Interface mutations in a minibinder against glucose-specific enzyme IIA

The target was the glucose-specific phosphotransferase enzyme IIA component from Priestia, a phosphoryl carrier in bacterial sugar uptake. The binding site was a patch of strands and adjoining loops, with aromatic and aliphatic side chains bordered by acidic ones.

Target sequence: MVSFYALPHAKEIYAPIEGVIDSIFPTKHAFTMKTDSGISILVHIGTDTVQLEGIPFELSANEGDHVKSGDLLGTADFEYIKDKGKGIEVYVVFPELDDSKELTLTKRDRVSSQDIIGTI

Starting sequence of the 87-residue minibinder: SKPARKLRIIFAFIIELVRYVEKFTIKELKEKLKIAKEFREIAKDIYENISPKKTNLRALAMPYTEMLGYFIKRIKELIKEKKKKNN

This is the structural model for those sequences.
Amino acid sequence: MVSFYALPHAKEIYAPIEGVIDSIFPTKHAFTMKTDSGISILVHIGTDTVQLEGIPFELSANEGDHVKSGDLLGTADFEYIKDKGKGIEVYVVFPELDDSKELTLTKRDRVSSQDIIGTI
Amino acid sequence: SKPARKLRIIFAFIIELVRYVEKFTIKELKEKLKIAKEFREIAKDIYENISPKKTNLRALAMPYTEMLGYFIKRIKELIKEKKKKNN
């Protein structure tokens, strides 16, 4: 399993993997999932975007929802994020993984089901 | 590794705040505030001092630092709000 980021080409945010939506942060710039195998994933939209206080973010998914890879979870106004001087990278990161494994933070072209990457 | 373990503990604490921060009493909020400040400094120290080659841990430490900063501010606000209701 490999942590990565993608540069968005549209406002839509899709589930990177099948699992359960676990926790949604109050500002909605970030949320966690648990995979069916029990691995935690943090999806973090942009850089320093917690400071935008939720304005550019809408999540249609709810905590406890089971979602499939490619399901629409919500939207982010990436123009607003850029206009506020914040990075627009969408990160998929693994809170439970140790750096002792060969993991890299890699660039992806878009945030979609096609960007689901993992080697465990 | 010690940084990985610290970040896992900090992650569990952040999730606790996401779920319950609005429901804590003033006493509990004061306790959580002390922990949040300590954990933010730990996450920040990890981000600033860990090898750039440890990309997963750095990618966790940065957002954890930012999220704890948000909650420190929110906890202070909540303490003030709850004190006003008691007056």
């Amino acid at each position: 399993m490999v942590s990565f980021y993608a540069l968005p080409h549209a406002k839509e945010i899709y589930a990177p993997i099948e699992g359960v939506i676990d926790s949604i942060f109050p500002t909605k710039h970030a949320f966690t999932m648990k995979t069916d195998s029990g691995i935690s994933i943090l999806v973090h939209i942009g850089t320093d975007t917690v400071q935008l206080e939720g304005i550019p973010f809408e999540l249609s998914a709810n905590e406890g929802d089971h979602v499939k890879s490619g399901d629409l979870l919500g939207t982010a106004d990436f123009e607003y994020i850029k206009d506020k001087g914040k990075g627009i990278e969408v990160y998929v990161v693994f809170p439970e993984l140790d750096d002792s494994k060969e993991l890299t933070l890699t660039k992806r072209d878009r945030v979609s089901s096609q960007d689901i990457i993992g080697t465990i | 590794s010690k940084p990985a373990r610290k970040l896992r503990i900090i992650f569990a604490f952040i999730i606790e705040l996401v779920r319950y921060v609005e429901k804590f009493t003033i006493k509990e909020l004061k306790e959580k505030l002390k922990i949040a400040k300590e954990f933010r400094e730990i996450a920040k120290d990890i981000y600033e001092n860990i090898s750039p080659k440890k990309t997963n841990l750095r990618a966790l430490a940065m957002p954890y630092t930012e999220m704890l900063g948000y909650f420190i501010k929110r906890i202070k606000e909540l303490i003030k709000e709850k004190k006003k209701k008691n007056n």

All structures and binding effects were computed predictions, not experimental measurements. The binder met the target mainly through helices 1 and 3. Each design was compared with the parent sequence, meaning the best up to that point, and its mutations, always in the binder, were kept only if it ranked better.

The first design carried L57K in helix 3, where Leu57 lay against target Asp99 and hydrogen-bonded to it through the backbone. Predicted binding was weaker. Lys57 only grazed Asp99, and the binder shifted, losing the hydrogen bond from its Asn56 to the backbone of target Phe94. A positive charge beside an acidic residue thus did not guarantee a salt bridge.

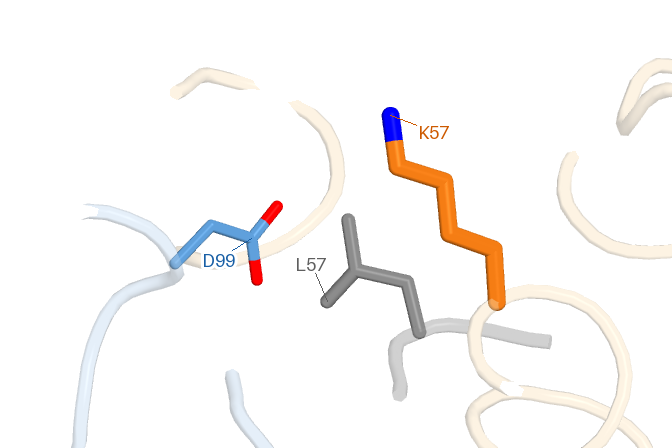
L57K beside target Asp99, with the old binder overlaid on the new pose; close-ups show old side chains in gray, new ones in orange and target residues in blue. Only one of the repeated predictions is pictured each time, with dashes for its possible hydrogen bonds; the description keeps to bonds found in a majority of the models.

S1R replaced the N-terminal serine, whose backbone hydrogen-bonded to target Asp98. Predicted affinity was essentially unchanged. Arg1 found no lasting partner, which suggested that the terminal hydrogen bond contributed little.

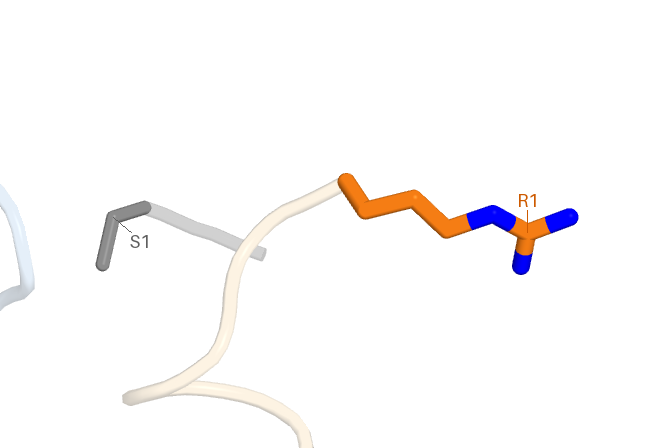
S1R, with the old binder overlaid on the new pose and no target residue near enough to draw.

T55Y and E66Y were introduced together. Thr55 had hydrogen-bonded to the backbone of target Leu105, and Glu66 to that of target Asp48, despite their like charges. The pair was computed to be unfavorable. Both bonds disappeared and the binder moved, leaving Tyr55 brushing target Ser3 and Tyr66 against Asp48. Lost bonds or added bulk at either position could have been responsible.

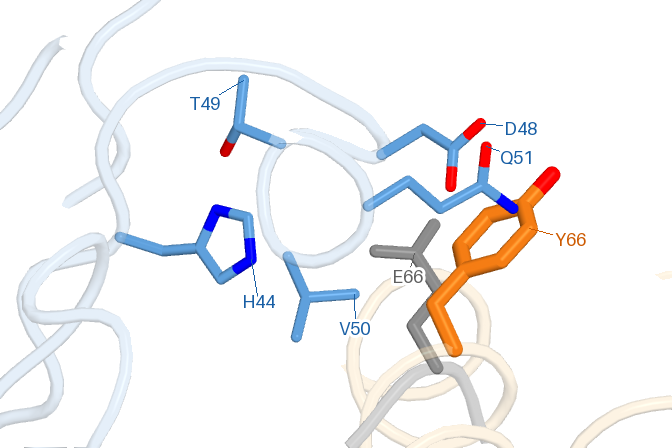
E66Y with target His44, Asp48, Thr49, Val50 and Gln51.

Y70S removed a helix 3 ring that rested on target Pro26, Thr27 and Val50. Predicted affinity fell sharply. The binder could not be placed reliably, so its new contacts were unknown, but serine was probably too small to cover this largely nonpolar patch.

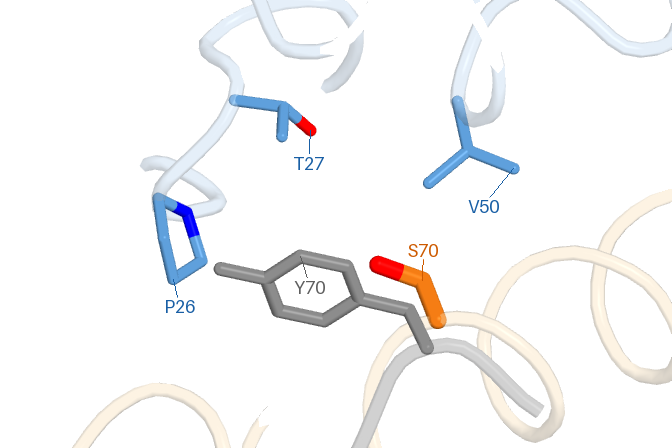
Y70S with target Pro26, Thr27 and Val50.

The next design combined K54I, at a loop residue touching target Asp99, with E66K, opposite target Asp48. It ranked about level with the parent sequence. Ile54 made no persistent contact, while Lys66 stayed against Asp48 without the backbone hydrogen bond or a salt bridge. Relief of charge repulsion may have offset the lost contacts.

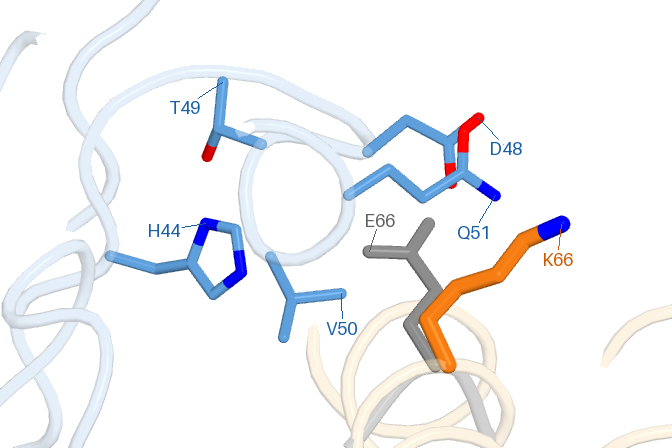
E66K with target His44, Asp48, Thr49, Val50 and Gln51.

I15Y enlarged a helix 1 residue in marginal contact with target Ser23, Phe25 and Thr32. Predicted binding was much weaker. Tyr15 only skimmed Ser23 and Thr32, while binder Leu60 and Phe71 lost contact with target Phe94 and Pro26, respectively. The ring may have disturbed packing, although these changes did not readily explain so large an effect.

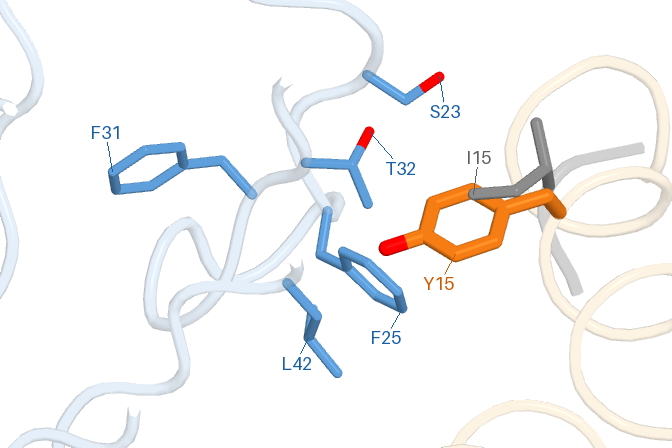
I15Y with target Ser23, Phe25, Phe31, Thr32 and Leu42.

I14H and M67E altered two residues lying on target Phe25, with Met67 also touching target His29. The design ranked far worse. Both new side chains still met Phe25, and Glu67 reached target Val50 and hydrogen-bonded to target His29 and His44. Removing polar groups from water may have cost more than these bonds returned, though neither mutation was tested alone.

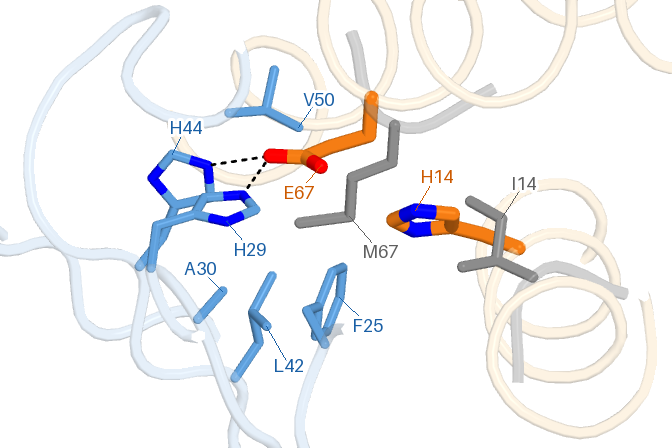
M67E and I14H with target Phe25, His29, Ala30, Leu42, His44 and Val50.

L57R changed the leucine beside target Asp99 to arginine. Predicted affinity held steady. Arg57 formed a salt bridge with Asp99 in place of the earlier packing and backbone hydrogen bond. This was plausibly an even exchange, and one that lysine had not achieved.

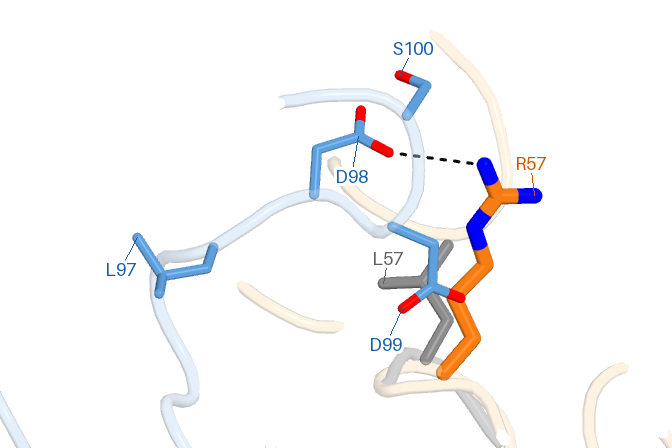
L57R with target Leu97 through Ser100, the old binder overlaid on the new pose.

S1R, at the terminal contact with target Asp98, was then paired with V18L, at a helix 1 residue resting on target Phe25. The combination was computed to be neutral. Arg1 again lacked a stable partner and Leu18 stayed on Phe25, so either aliphatic side chain appeared adequate at position 18.

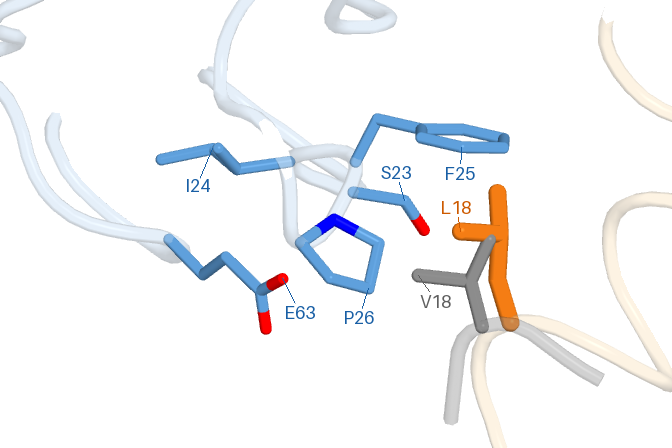
V18L with target Ser23 through Pro26 and Glu63.

F71W enlarged a helix 3 aromatic residue that contacted target Pro26. Predicted affinity rose substantially. Trp71 spanned both target Phe25 and Pro26, and binder Asn56 gained contact with target Leu97. The broader indole ring probably covered the hydrophobic loop more fully. This design became the parent sequence.

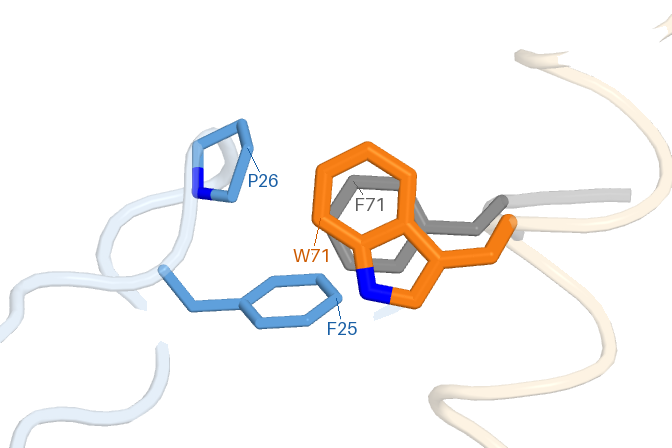
F71W with target Phe25 and Pro26.

Y64V and M67Y were made on that background. Tyr64 had lightly touched target Leu42 and Pro95, while Met67 lay on target Phe25 and His29. The pair was computed to be strongly unfavorable. Val64 kept no stable contact, whereas Tyr67 extended to target Ala30 and His44, hydrogen-bonding to the latter. The binder shifted and its N-terminus left target Asp98. Crowding at position 67 or lost support at position 64 may have caused the move.

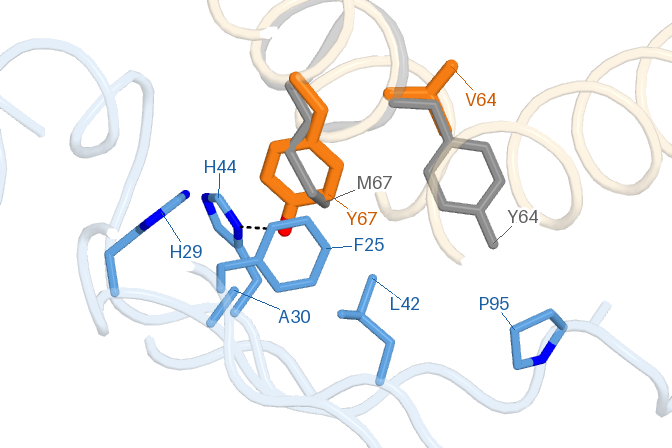
M67Y and Y64V with target Phe25, His29, Ala30, Leu42, His44 and Pro95.

S1G and R19L replaced the serine hydrogen-bonded to target Asp98 and the helix 1 arginine that formed a salt bridge with target Asp22. Predicted binding was far weaker. Gly1 kept the backbone hydrogen bond, but Leu19 scarcely reached Asp22, and a salt bridge from binder Lys73 to target Glu53 was also lost. Because position 1 had tolerated arginine, R19L was the likelier cause, although it was not isolated.

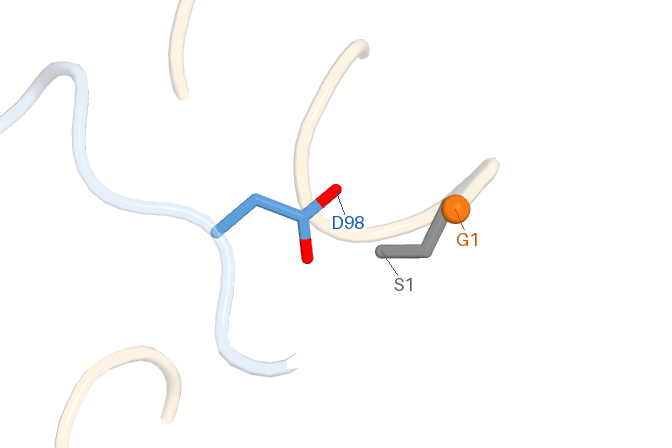
S1G with target Asp98.

L57T changed a leucine that, in the current parent sequence, only brushed target Leu97 and Asp98. The design ranked about the same. Thr57 hydrogen-bonded to target Asp99 through both backbone and side chain, perhaps merely replacing bonds to water.

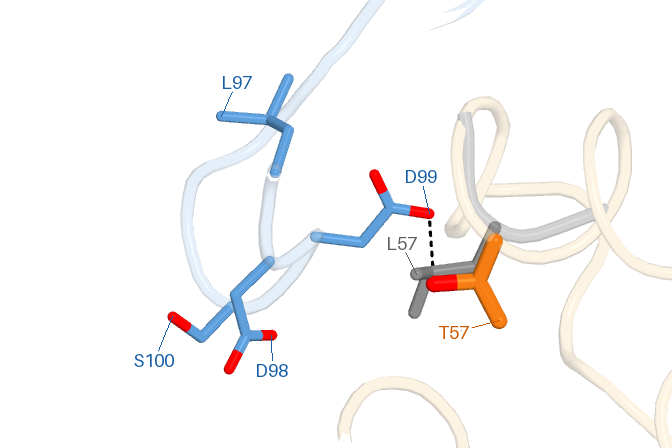
L57T with target Leu97 through Ser100.

T55A was combined with E66Q. Thr55 now made only glancing contact with target Leu103, and Glu66 still hydrogen-bonded to the backbone of target Asp48. Predicted affinity fell. Ala55 grazed target Met1 and Asp99, and Gln66 preserved the hydrogen bond without the charge repulsion, so local contacts did not explain the result. Loss of the salt bridge between binder Lys73 and target Glu53 may have contributed.

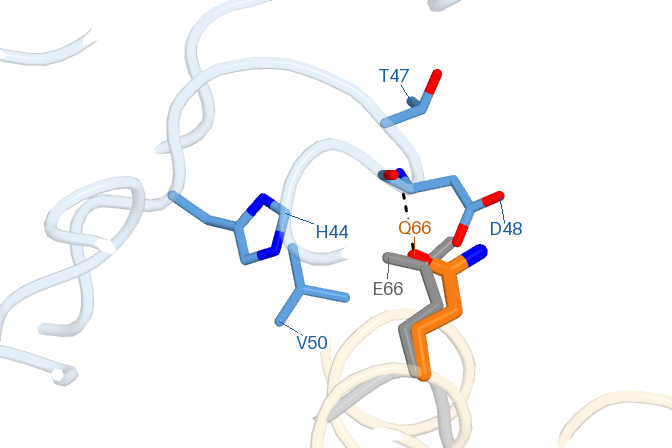
E66Q with target His44, Thr47, Asp48 and Val50.

P63I and Y70W both lay in helix 3, where Pro63 contacted target His44 and Tyr70 covered target Phe25, Pro26, Thr27 and Val50. Predicted binding was stronger. The new residues kept those contacts, Trp70 added a hydrogen bond to target Glu53, and binder Lys73 gained one to target Gln51. The indole may have suited a nonpolar patch with an acidic edge, and replacing proline may have steadied the helix, but the contributions could not be separated. Both mutations joined F71W in the parent sequence.

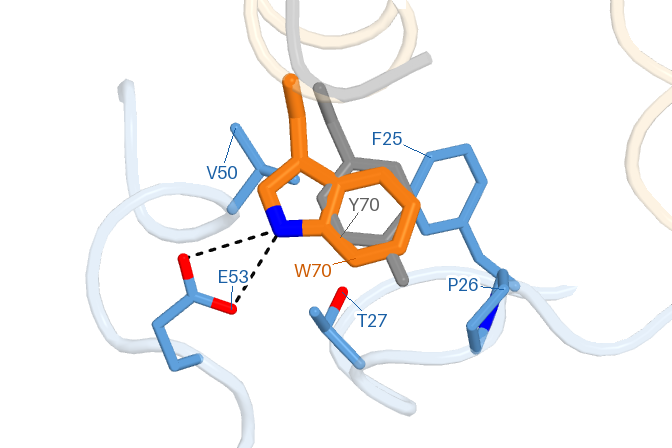
Y70W with target Phe25, Pro26, Thr27, Val50 and Glu53.

T55L was paired with the reversion W71F. The Thr55 backbone now hydrogen-bonded to target Asp99, and Trp71 lay on target Phe25 and Pro26. Predicted affinity changed little. Leu55 had no consistent partner, while Phe71 reached both Phe25 and Pro26. The larger ring at position 71 may have mattered less once Ile63 and Trp70 were present, or T55L may have compensated for its loss.

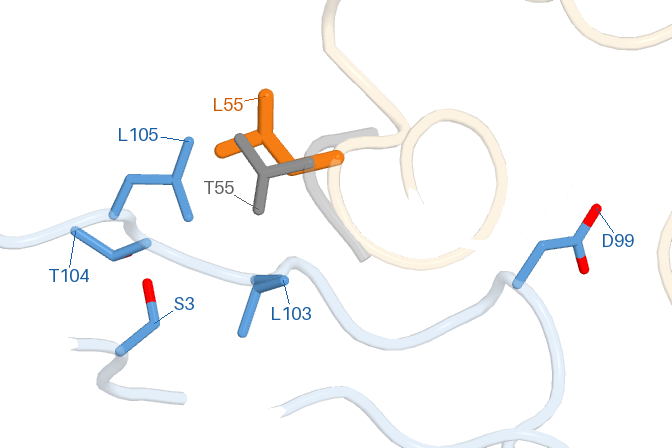
T55L with target Ser3, Asp99 and Leu103 through Leu105.

N56H was introduced with I63D. Asn56 had touched target Ser3 and hydrogen-bonded to the backbones of target Phe94 and Leu97 and, through its own backbone, to target Asp99; Ile63 lay on target His44. The design ranked worse. His56 bonded to Ser3 and Phe94 but no longer to Leu97 or Asp99, and Asp63 remained against His44. Either the altered hydrogen-bond network or a charge at a packing position could have accounted for the decline.

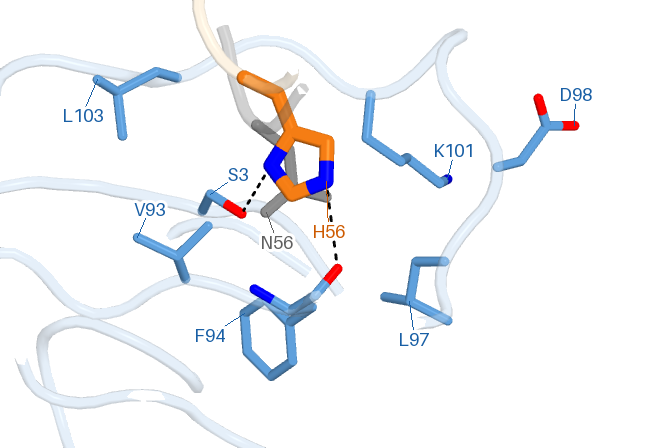
N56H with target Ser3, Val93, Phe94, Leu97 and Asp98.

The best design overall carried P63I, Y70W and F71W. It ranked far better than the starting sequence, and its interface was predicted with confidence.

Final sequence: SKPARKLRIIFAFIIELVRYVEKFTIKELKEKLKIAKEFREIAKDIYENISPKKTNLRALAMIYTEMLGWWIKRIKELIKEKKKKNN

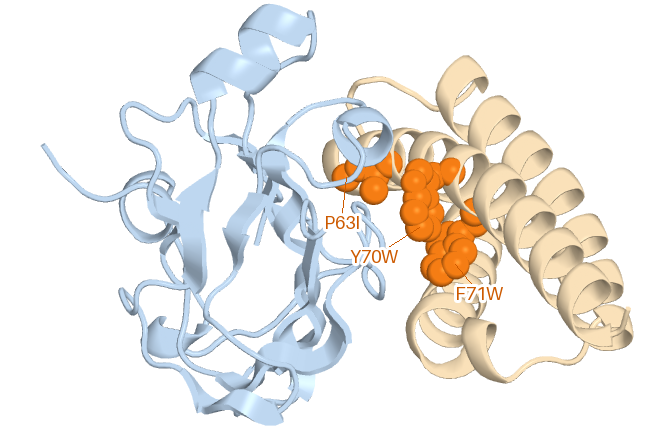
The final complex, with the target in pale blue, the binder in pale orange and side chains that differ from the start as orange spheres.

Taken together, the predictions favored broad aromatic coverage of target Phe25, Pro26, Thr27 and Val50 from binder positions 70 and 71. The best design had tryptophan at both, although a variant with Phe71 and Leu55 ranked similarly. Nonpolar binder residues carried much of the remaining interface: Val18 and Met67 on target Phe25, Ile63 on target His44, and Phe11 and Leu60, neither of which was varied, around target Pro95. The favored polar contacts were binder Arg19 paired with target Asp22 and binder Asn56 bonded to the target backbone at Phe94 and Leu97. Binder position 1 accepted arginine, and position 57 accepted arginine or threonine but not lysine.

The predictions argued against serine at binder position 70 and tyrosine at position 15. Less certainly, because the evidence came from paired mutations, they also disfavored acidic residues at positions 63 and 67, tyrosine at position 67, and removal of Arg19 or Asn56. Added hydrogen bonds or salt bridges were not enough in themselves, and predicted affinity rose only in designs that enlarged an aromatic side chain over the target's Phe25 and Pro26 loop.